# Mutating a minibinder against a bacterial avidin family protein

The target is an avidin family protein from bacteria.

Target sequence: MTTDLSGTWLGTYWHNGEPTRFEATLVQGGNGLSGRMQDDGPLGEAQVVGDIVGRKVSFSKTYIGAQSHSIDYAGTISEEGDSISGSWIIRGTRHSGNWEAKRGGDDLMQQLRRRMEQQTPVGAK

Starting binder sequence: SFRARLRAFAHVLIRAQAVIARGEPLSEPDRRRATGLMERGRRLFDEVRAEIDDADDEDAEDAEELLFYYSVARIRLRRALRRRR

Modelled complex:
Amino acid sequence: MTTDLSGTWLGTYWHNGEPTRFEATLVQGGNGLSGRMQDDGPLGEAQVVGDIVGRKVSFSKTYIGAQSHSIDYAGTISEEGDSISGSWIIRGTRHSGNWEAKRGGDDLMQQLRRRMEQQTPVGAK
Amino acid sequence: SFRARLRAFAHVLIRAQAVIARGEPLSEPDRRRATGLMERGRRLFDEVRAEIDDADDEDAEDAEELLFYYSVARIRLRRALRRRR
Repeated sequence: MTTDLSGTWLGTYWHNGEPTRFEATLVQGGNGLSGRMQDDGPLGEAQVVGDIVGRKVSFSKTYIGAQSHSIDYAGTISEEGDSISGSWIIRGTRHSGNWEAKRGGDDLMQQLRRRMEQQTPVGAK
Repeated sequence: SFRARLRAFAHVLIRAQAVIARGEPLSEPDRRRATGLMERGRRLFDEVRAEIDDADDEDAEDAEELLFYYSVARIRLRRALRRRR
């Protein structure tokens, strides 16, 4: 089974124990990987360029803007192809941490709404 | 109750996401509406975060998902508020 990382991914990275959520939109062609990541934080949007071989993924994340810098991400995709976990490092610094992501899409909010409605029906079960 | 707060939070997030998804860039009325909904949602976010450690496992799991989805909505709003170039 060939893993294809194309699509939307929702995730978290940790720096000094502090989580930052992100959304990534990835496009895979062959072993090549490209896309964008957008943090829920002050650094904002970044470009992604990297590679996938088997279930191992590595990419450089480069923030867009005046304070541009790059972070190296490495990870392993699950056998199901729906999650990735790994580590990141900023070369030449002591900064590193963990990250994880899962496949996500535009319908996640709708699925959560249905779950919340099922948990509180009239006449509560 | 905490469950009722989770429901209120979920409803605000669903409404906010619906407005945010209307376009990129958002019209001026939609920008104000989405921003207002997310500001209302931030209070609920803070309240949920403050109570989550005392919640049972099922409520805590639901709460973590809502907190995560609030962050996703905020990411998407920032993108929708950006100028096209």

All structures and binding changes described here are computed predictions, not experimental measurements.

## Step 1: D62L

In the starting design, the first baseline, D62 on binder helix 3 forms a salt bridge with target R115 and rests against target M116. What does leucine do in its place?

Result: The design ranks about the same, and the baseline stays. L62 lies against both residues, so nonpolar contact may offset the lost charge pair.

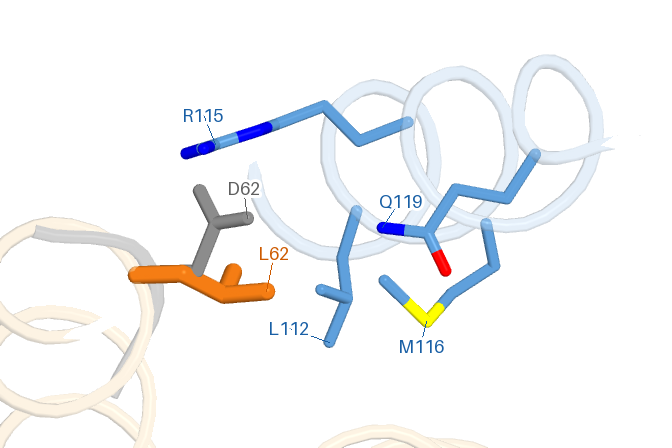
D62L, with the old side chain gray, the new one orange, and target L112, R115, M116 and Q119 blue. In every panel, a dashed line is a polar contact in that particular model; only those that persist from model to model count as bonds in the text.

## Step 2: D62M

What if the same aspartate, beside target R115 and M116, becomes a flexible methionine?

Result: Predicted binding is essentially unchanged, and D62 stays. M62 only grazes target R115, M116 and Q119, again suggesting that this salt bridge is dispensable.

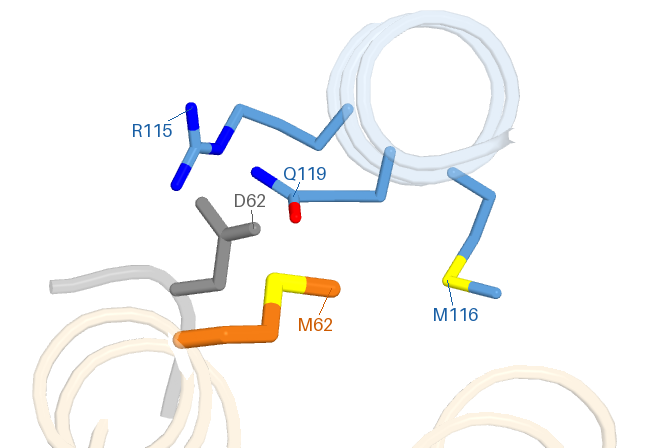
D62M beside target R115, M116 and Q119.

## Step 3: F68W+Y69T

On helix 3, binder F68 touches target L10, G11, R21 and K102, while binder Y69 meets target L108 and M109. What follows from enlarging the first and shrinking the second?

Result: The variant ranks far lower, with no reliable binding pose. Tryptophan may crowd the target's strands, or threonine may fall short of its helix; the two effects cannot be separated.

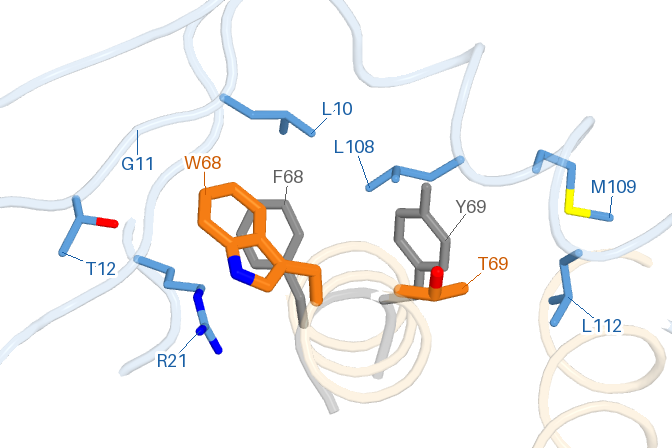
F68W+Y69T with target L10, G11, R21, L108 and M109.

## Step 4: R74D

Binder R74, on helix 3, forms a salt bridge with D40 in a target loop. How does reversing its charge affect the design?

Result: It is predicted to bind far more weakly and cannot be placed with confidence. The likely cause is that an attractive pair becomes two repelling carboxylates.

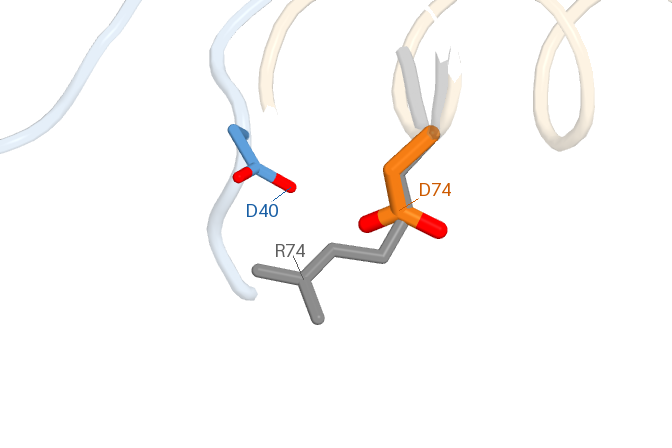
R74D near target D40, with the variant overlaid on the baseline pose.

## Step 5: A73I+R78P

In binder helix 3, A73 has no stable target contact, and R78 only brushes target D39 and G41. What happens with isoleucine and proline there?

Result: The pair ranks much lower, leaving the pose uncertain. Lost contacts explain little. Proline, which lacks a backbone NH, may disrupt the helix, and the bulkier isoleucine may also fit poorly.

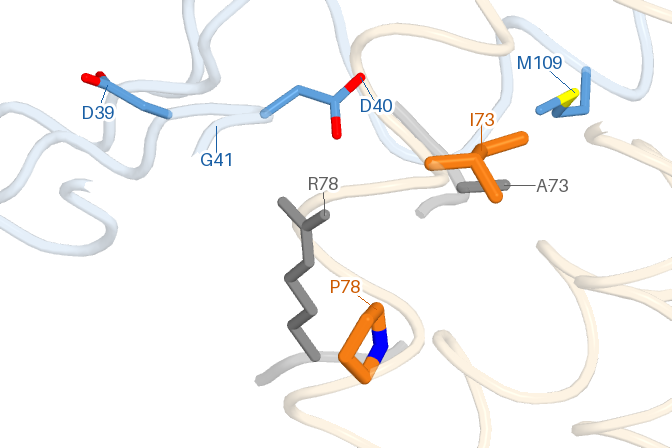
A73I+R78P overlaid on the baseline pose, with target D39, D40, G41 and M109.

## Step 6: L13M+E65G

Binder L13, on helix 1, touches target M109, and binder E65, on helix 3, pairs with target R115. How do methionine and glycine compare?

Result: Predicted binding is weaker. M13 contacts target L112 instead, and G65 hardly reaches target R115. Glycine removes a side chain and tends to destabilize helices, a plausible cost, though L13M may contribute.

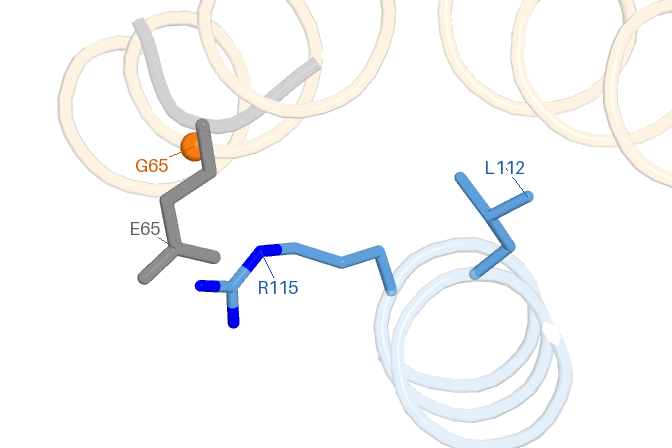
E65G beside target L112 and R115.

## Step 7: Y69I+R79Y

Binder Y69 sits against target L108 and M109. Farther along helix 3, R79 makes a salt bridge to target E23 and a hydrogen bond to target Q38. What comes of replacing both?

Result: The design ranks far lower, and no dependable pose emerges. Losing the ring at 69, the positive charge at 79, or both could be responsible.

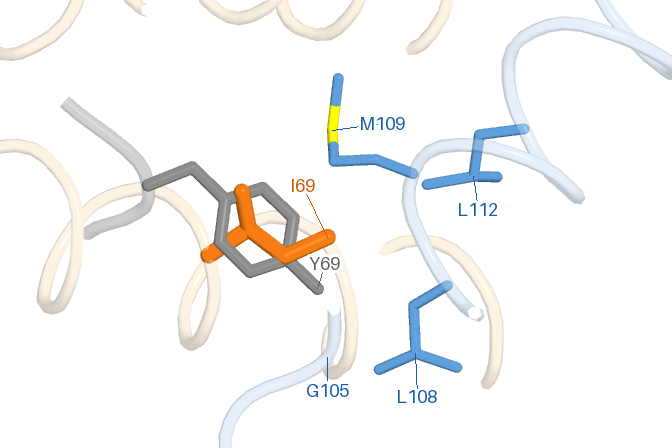
Y69I among target G105, L108, M109 and L112.

## Step 8: E65L

Binder E65 forms a salt bridge with R115 on the target's helix. What does an uncharged leucine do here?

Result: The design ranks higher, and E65L enters the baseline. L65 settles against target L112, which binder D62 now touches too. This helix face is rich in leucine and methionine, so covering it is probably worth more than an exposed charge pair.

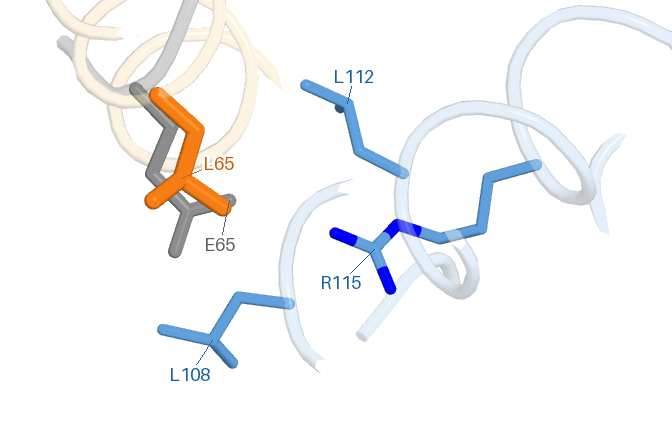
E65L with target L108, L112 and R115.

## Step 9: L66M

The next binder residue, L66, also rests on target L112. Does swapping it for methionine matter?

Result: The variant is predicted to bind more weakly. M66 still touches target L112, but binder D62 loses contact with target L112 and M116. The longer, more flexible chain may disturb the neighboring fit.

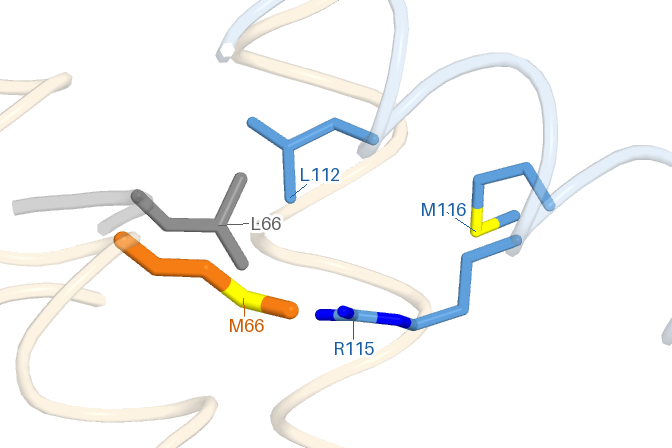
L66M beside target L112, R115 and M116.

## Step 10: E58K+R76G

On binder helix 3, E58 currently has no lasting target contact, while R76 forms a salt bridge with target E23. What do lysine and glycine bring?

Result: The design ranks much lower and has no trustworthy pose. R76G removes a charge pair and may loosen the helix, although the charge reversal at 58 could also matter.

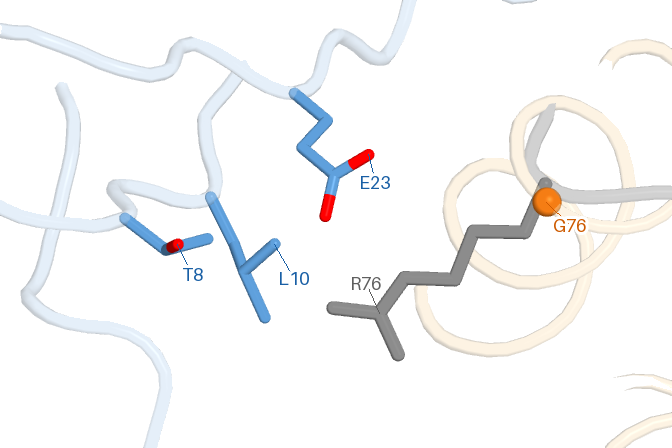
R76G overlaid on the baseline pose, near target T8, L10 and E23.

## Step 11: Y69V

Binder Y69 now hydrogen-bonds to target K102 as well as touching target L108 and M109. How does a small, branched valine fare?

Result: It ranks lower. V69 contacts target L108, M109 and L112 but cannot form the hydrogen bond. Nonpolar contact from a small side chain apparently does not replace tyrosine's ring and hydroxyl.

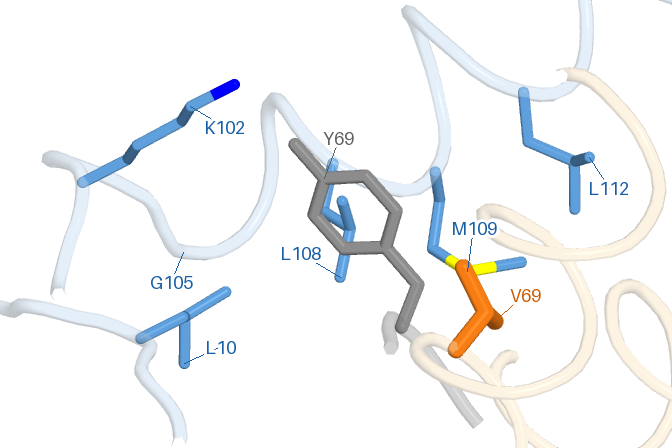
Y69V with target K102, L108, M109 and L112.

## Step 12: R7P+R33E

Binder R7, on helix 1, lies against target M116 and hydrogen-bonds to its backbone. Binder R33, on helix 2, makes no consistent target contact. What happens when they become proline and glutamate?

Result: The design is predicted to bind more tightly, and both mutations join the baseline. Neither new residue holds a target contact, but the pose shifts. Binder Q17 gains contact with target D107 and a hydrogen bond to the backbone of target L108, while binder D62 loses its salt bridge. The repositioning may underlie the gain, but the contacts do not reveal which mutation matters.

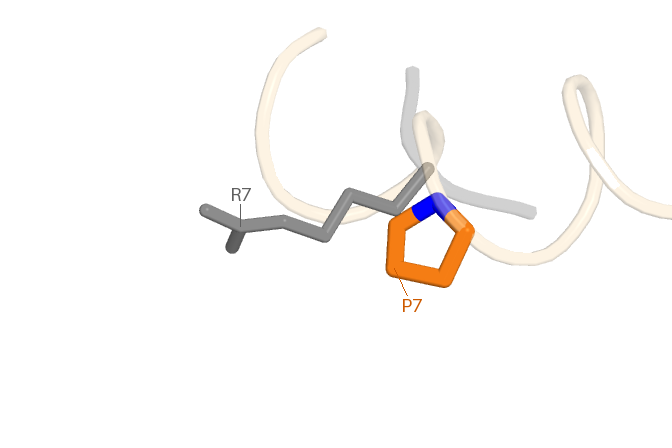
R7P, with the old binder overlaid on the new pose and no target residue near enough to draw.

## Step 13: S71N+R79T

On helix 3, binder S71 nestles against target R21 and D40, hydrogen-bonding to the latter, and binder R79 pairs with target E23. What is the effect of asparagine and threonine?

Result: The variant ranks far lower, with its placement unresolved. Asparagine may be too large for the serine's site, and threonine cannot keep the salt bridge.

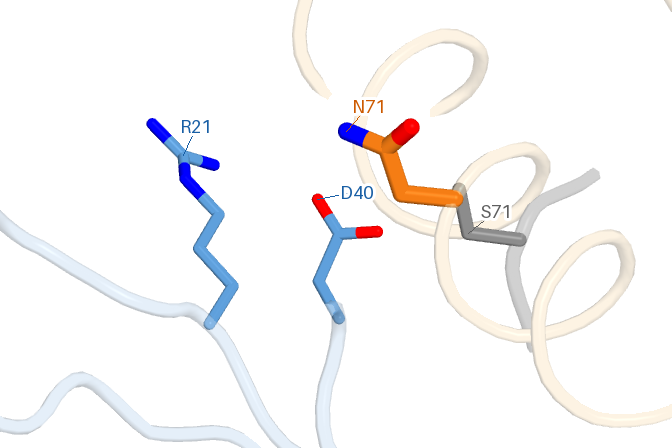
S71N beside target R21 and D40.

## Step 14: Q17K+F68W

Binder Q17, on helix 1, hydrogen-bonds to the backbone of target L108 and M109. Binder F68 covers target L10, G11 and R21. How do lysine and tryptophan perform?

Result: Modelled binding is much weaker, and no clear pose forms. Lysine cannot accept hydrogen bonds as glutamine does. Both variants carrying F68W fall sharply, hinting at crowding, but neither isolates that mutation.

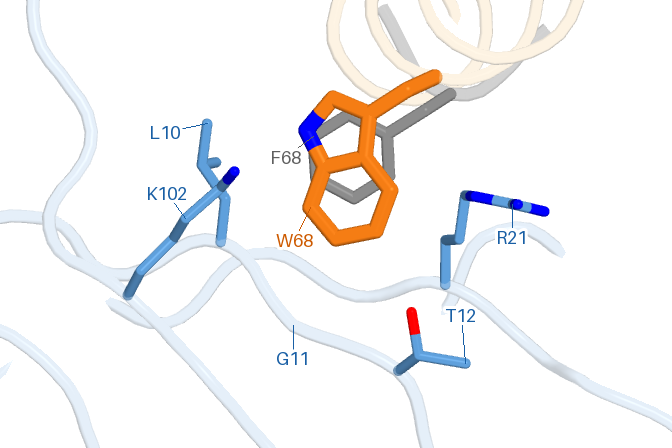
F68W with target L10, G11, T12, R21 and K102.

## Step 15: Y69V

In the shifted pose, binder Y69 touches target L108, Q111, L112 and R115, with a hydrogen bond to the last. What does valine do in this setting?

Result: Once more the design ranks lower. V69 reaches only target L108 and L112, and binder Q17 loses its bond to the target L108 backbone. Tyrosine's reach and polar tip seem useful in both poses.

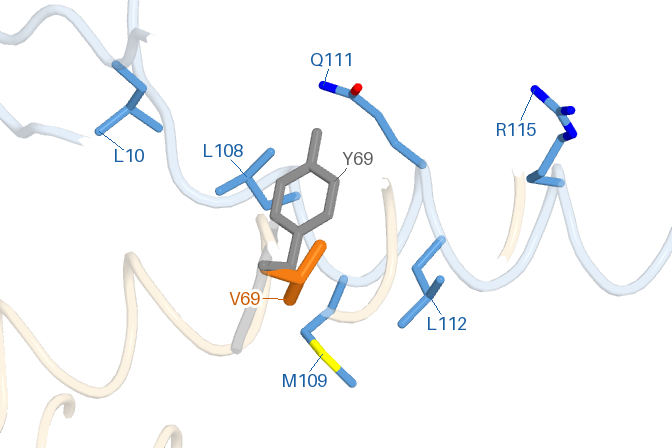
Y69V among target L108, Q111, L112 and R115.

## Step 16: D57G+L65E

On helix 3, binder D57 has no regular target partner, while binder L65 lies along target R115, M116 and Q119. What if 57 becomes glycine and 65 returns to glutamate?

Result: Weaker binding is predicted, even though E65 restores the salt bridge with target R115. This agrees with the preference for leucine in step 8, although the glycine may carry its own cost.

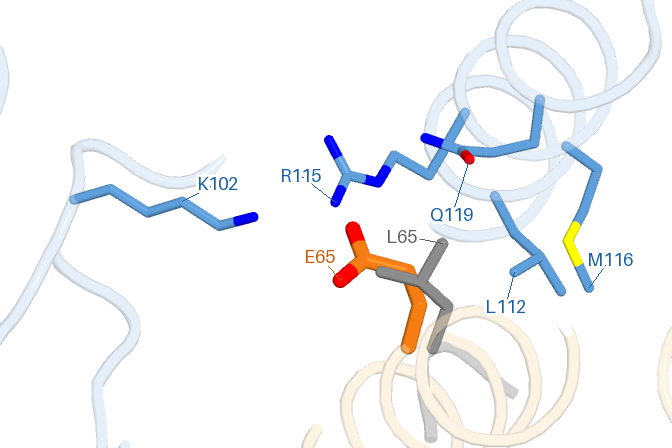
L65E beside target L112, R115, M116 and Q119.

## Step 17: D62L+V72I

Binder D62 now touches only target M116, and V72, on the same binder helix, contacts target L10 and L108. How do leucine and isoleucine change things?

Result: The pair ranks higher and is carried into the baseline. Both residues keep their partners, and probably bury more nonpolar surface against them. D62L alone is neutral in step 1, but in a different pose, so neither mutation can take sole credit.

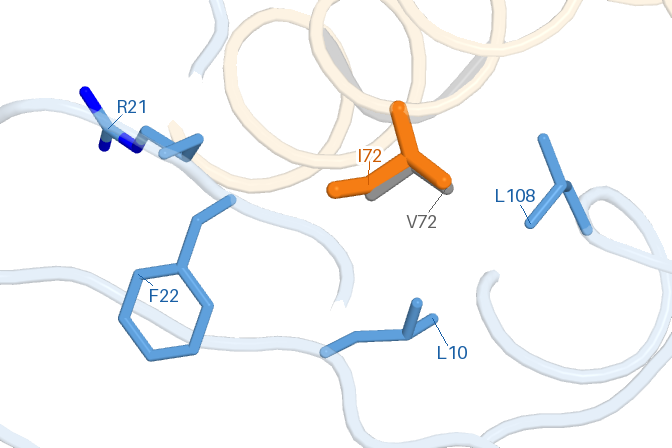
V72I with target L10, R21, F22 and L108.

## Step 18: S71R+R79T

Binder S71 still touches target R21 and hydrogen-bonds to target D40, and binder R79 still pairs with target E23. What if arginine goes in at 71 and threonine at 79?

Result: The design ranks far lower, without a convincing pose. Arginine could crowd the site or repel target R21. The loss of the charge at 79, shared with steps 7 and 13, is another candidate.

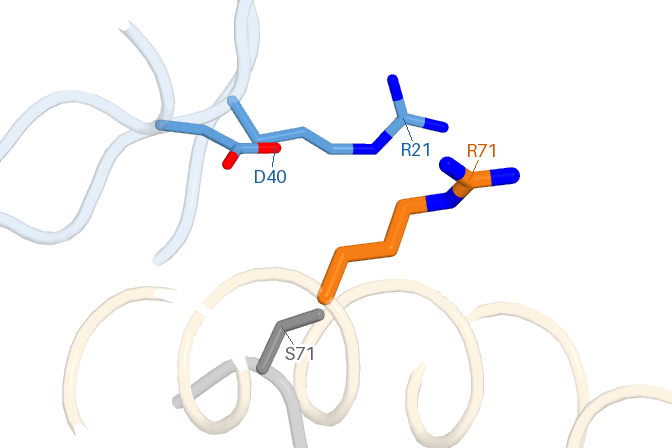
S71R near target R21 and D40.

## Step 19: F68L

Binder F68 lies over L10, G11 and R21 on the target's strands. How does a smaller, nonaromatic leucine compare?

Result: It is predicted to bind more weakly, so F68 stays. L68 keeps target L10 and R21 but misses G11, and the pose shifts. A flat ring probably covers the surface left open by glycine better.

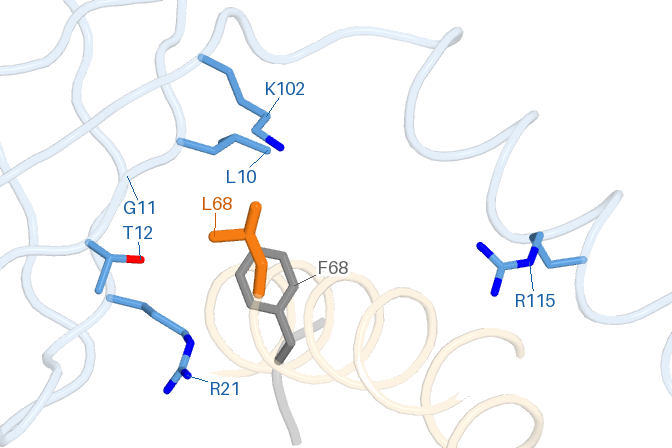
F68L with target L10, G11, T12 and R21.

## The final design: R7P+R33E+D62L+E65L+V72I

The best design is the baseline from step 17. It ranks far higher than the start, and its interface is predicted with confidence.

Final sequence: SFRARLPAFAHVLIRAQAVIARGEPLSEPDRREATGLMERGRRLFDEVRAEIDDADDEDAELAELLLFYYSIARIRLRRALRRRR

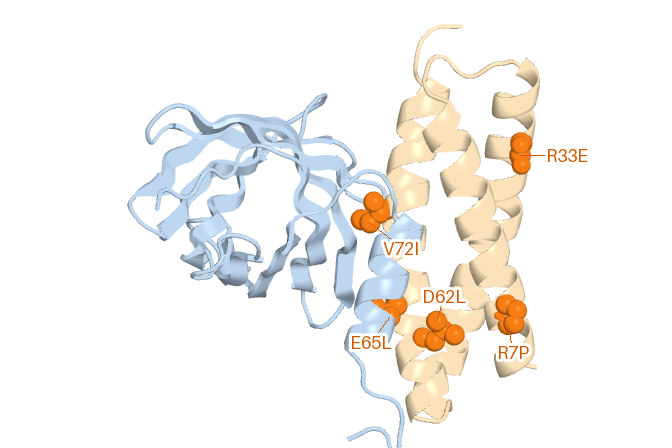
The final complex, with the target pale blue, the binder pale orange and the side chains that differ from the start as orange spheres.

## What does this target want from a binder?

The predictions favor an interface carried by binder helix 3, with nonpolar side chains facing the target's helix. Binder L62, L65 and L66 together cover target L112 and M116, and binder I72 spans target L10 and L108. Leucine at 65 has the clearest support. Aromatic residues are preferred at binder positions 68 and 69: phenylalanine over target L10 and G11, and tyrosine along the target's helix.

Beyond that patch, the favored designs keep polar partners. Binder S71 hydrogen-bonds to target D40, binder R74 and R78 pair with the same aspartate, and binder R76 and R79 pair with target E23. From helix 1, binder Q17 bonds to the target backbone. Of these, only R74 is tested alone.

The predictions argue against a negative charge at binder position 74, smaller aliphatic residues at 68 or 69, and methionine at 66. Less directly, paired mutations caution against tryptophan at 68, larger residues at 71, removing the arginines that face target E23, and placing glycine or proline in helix 3.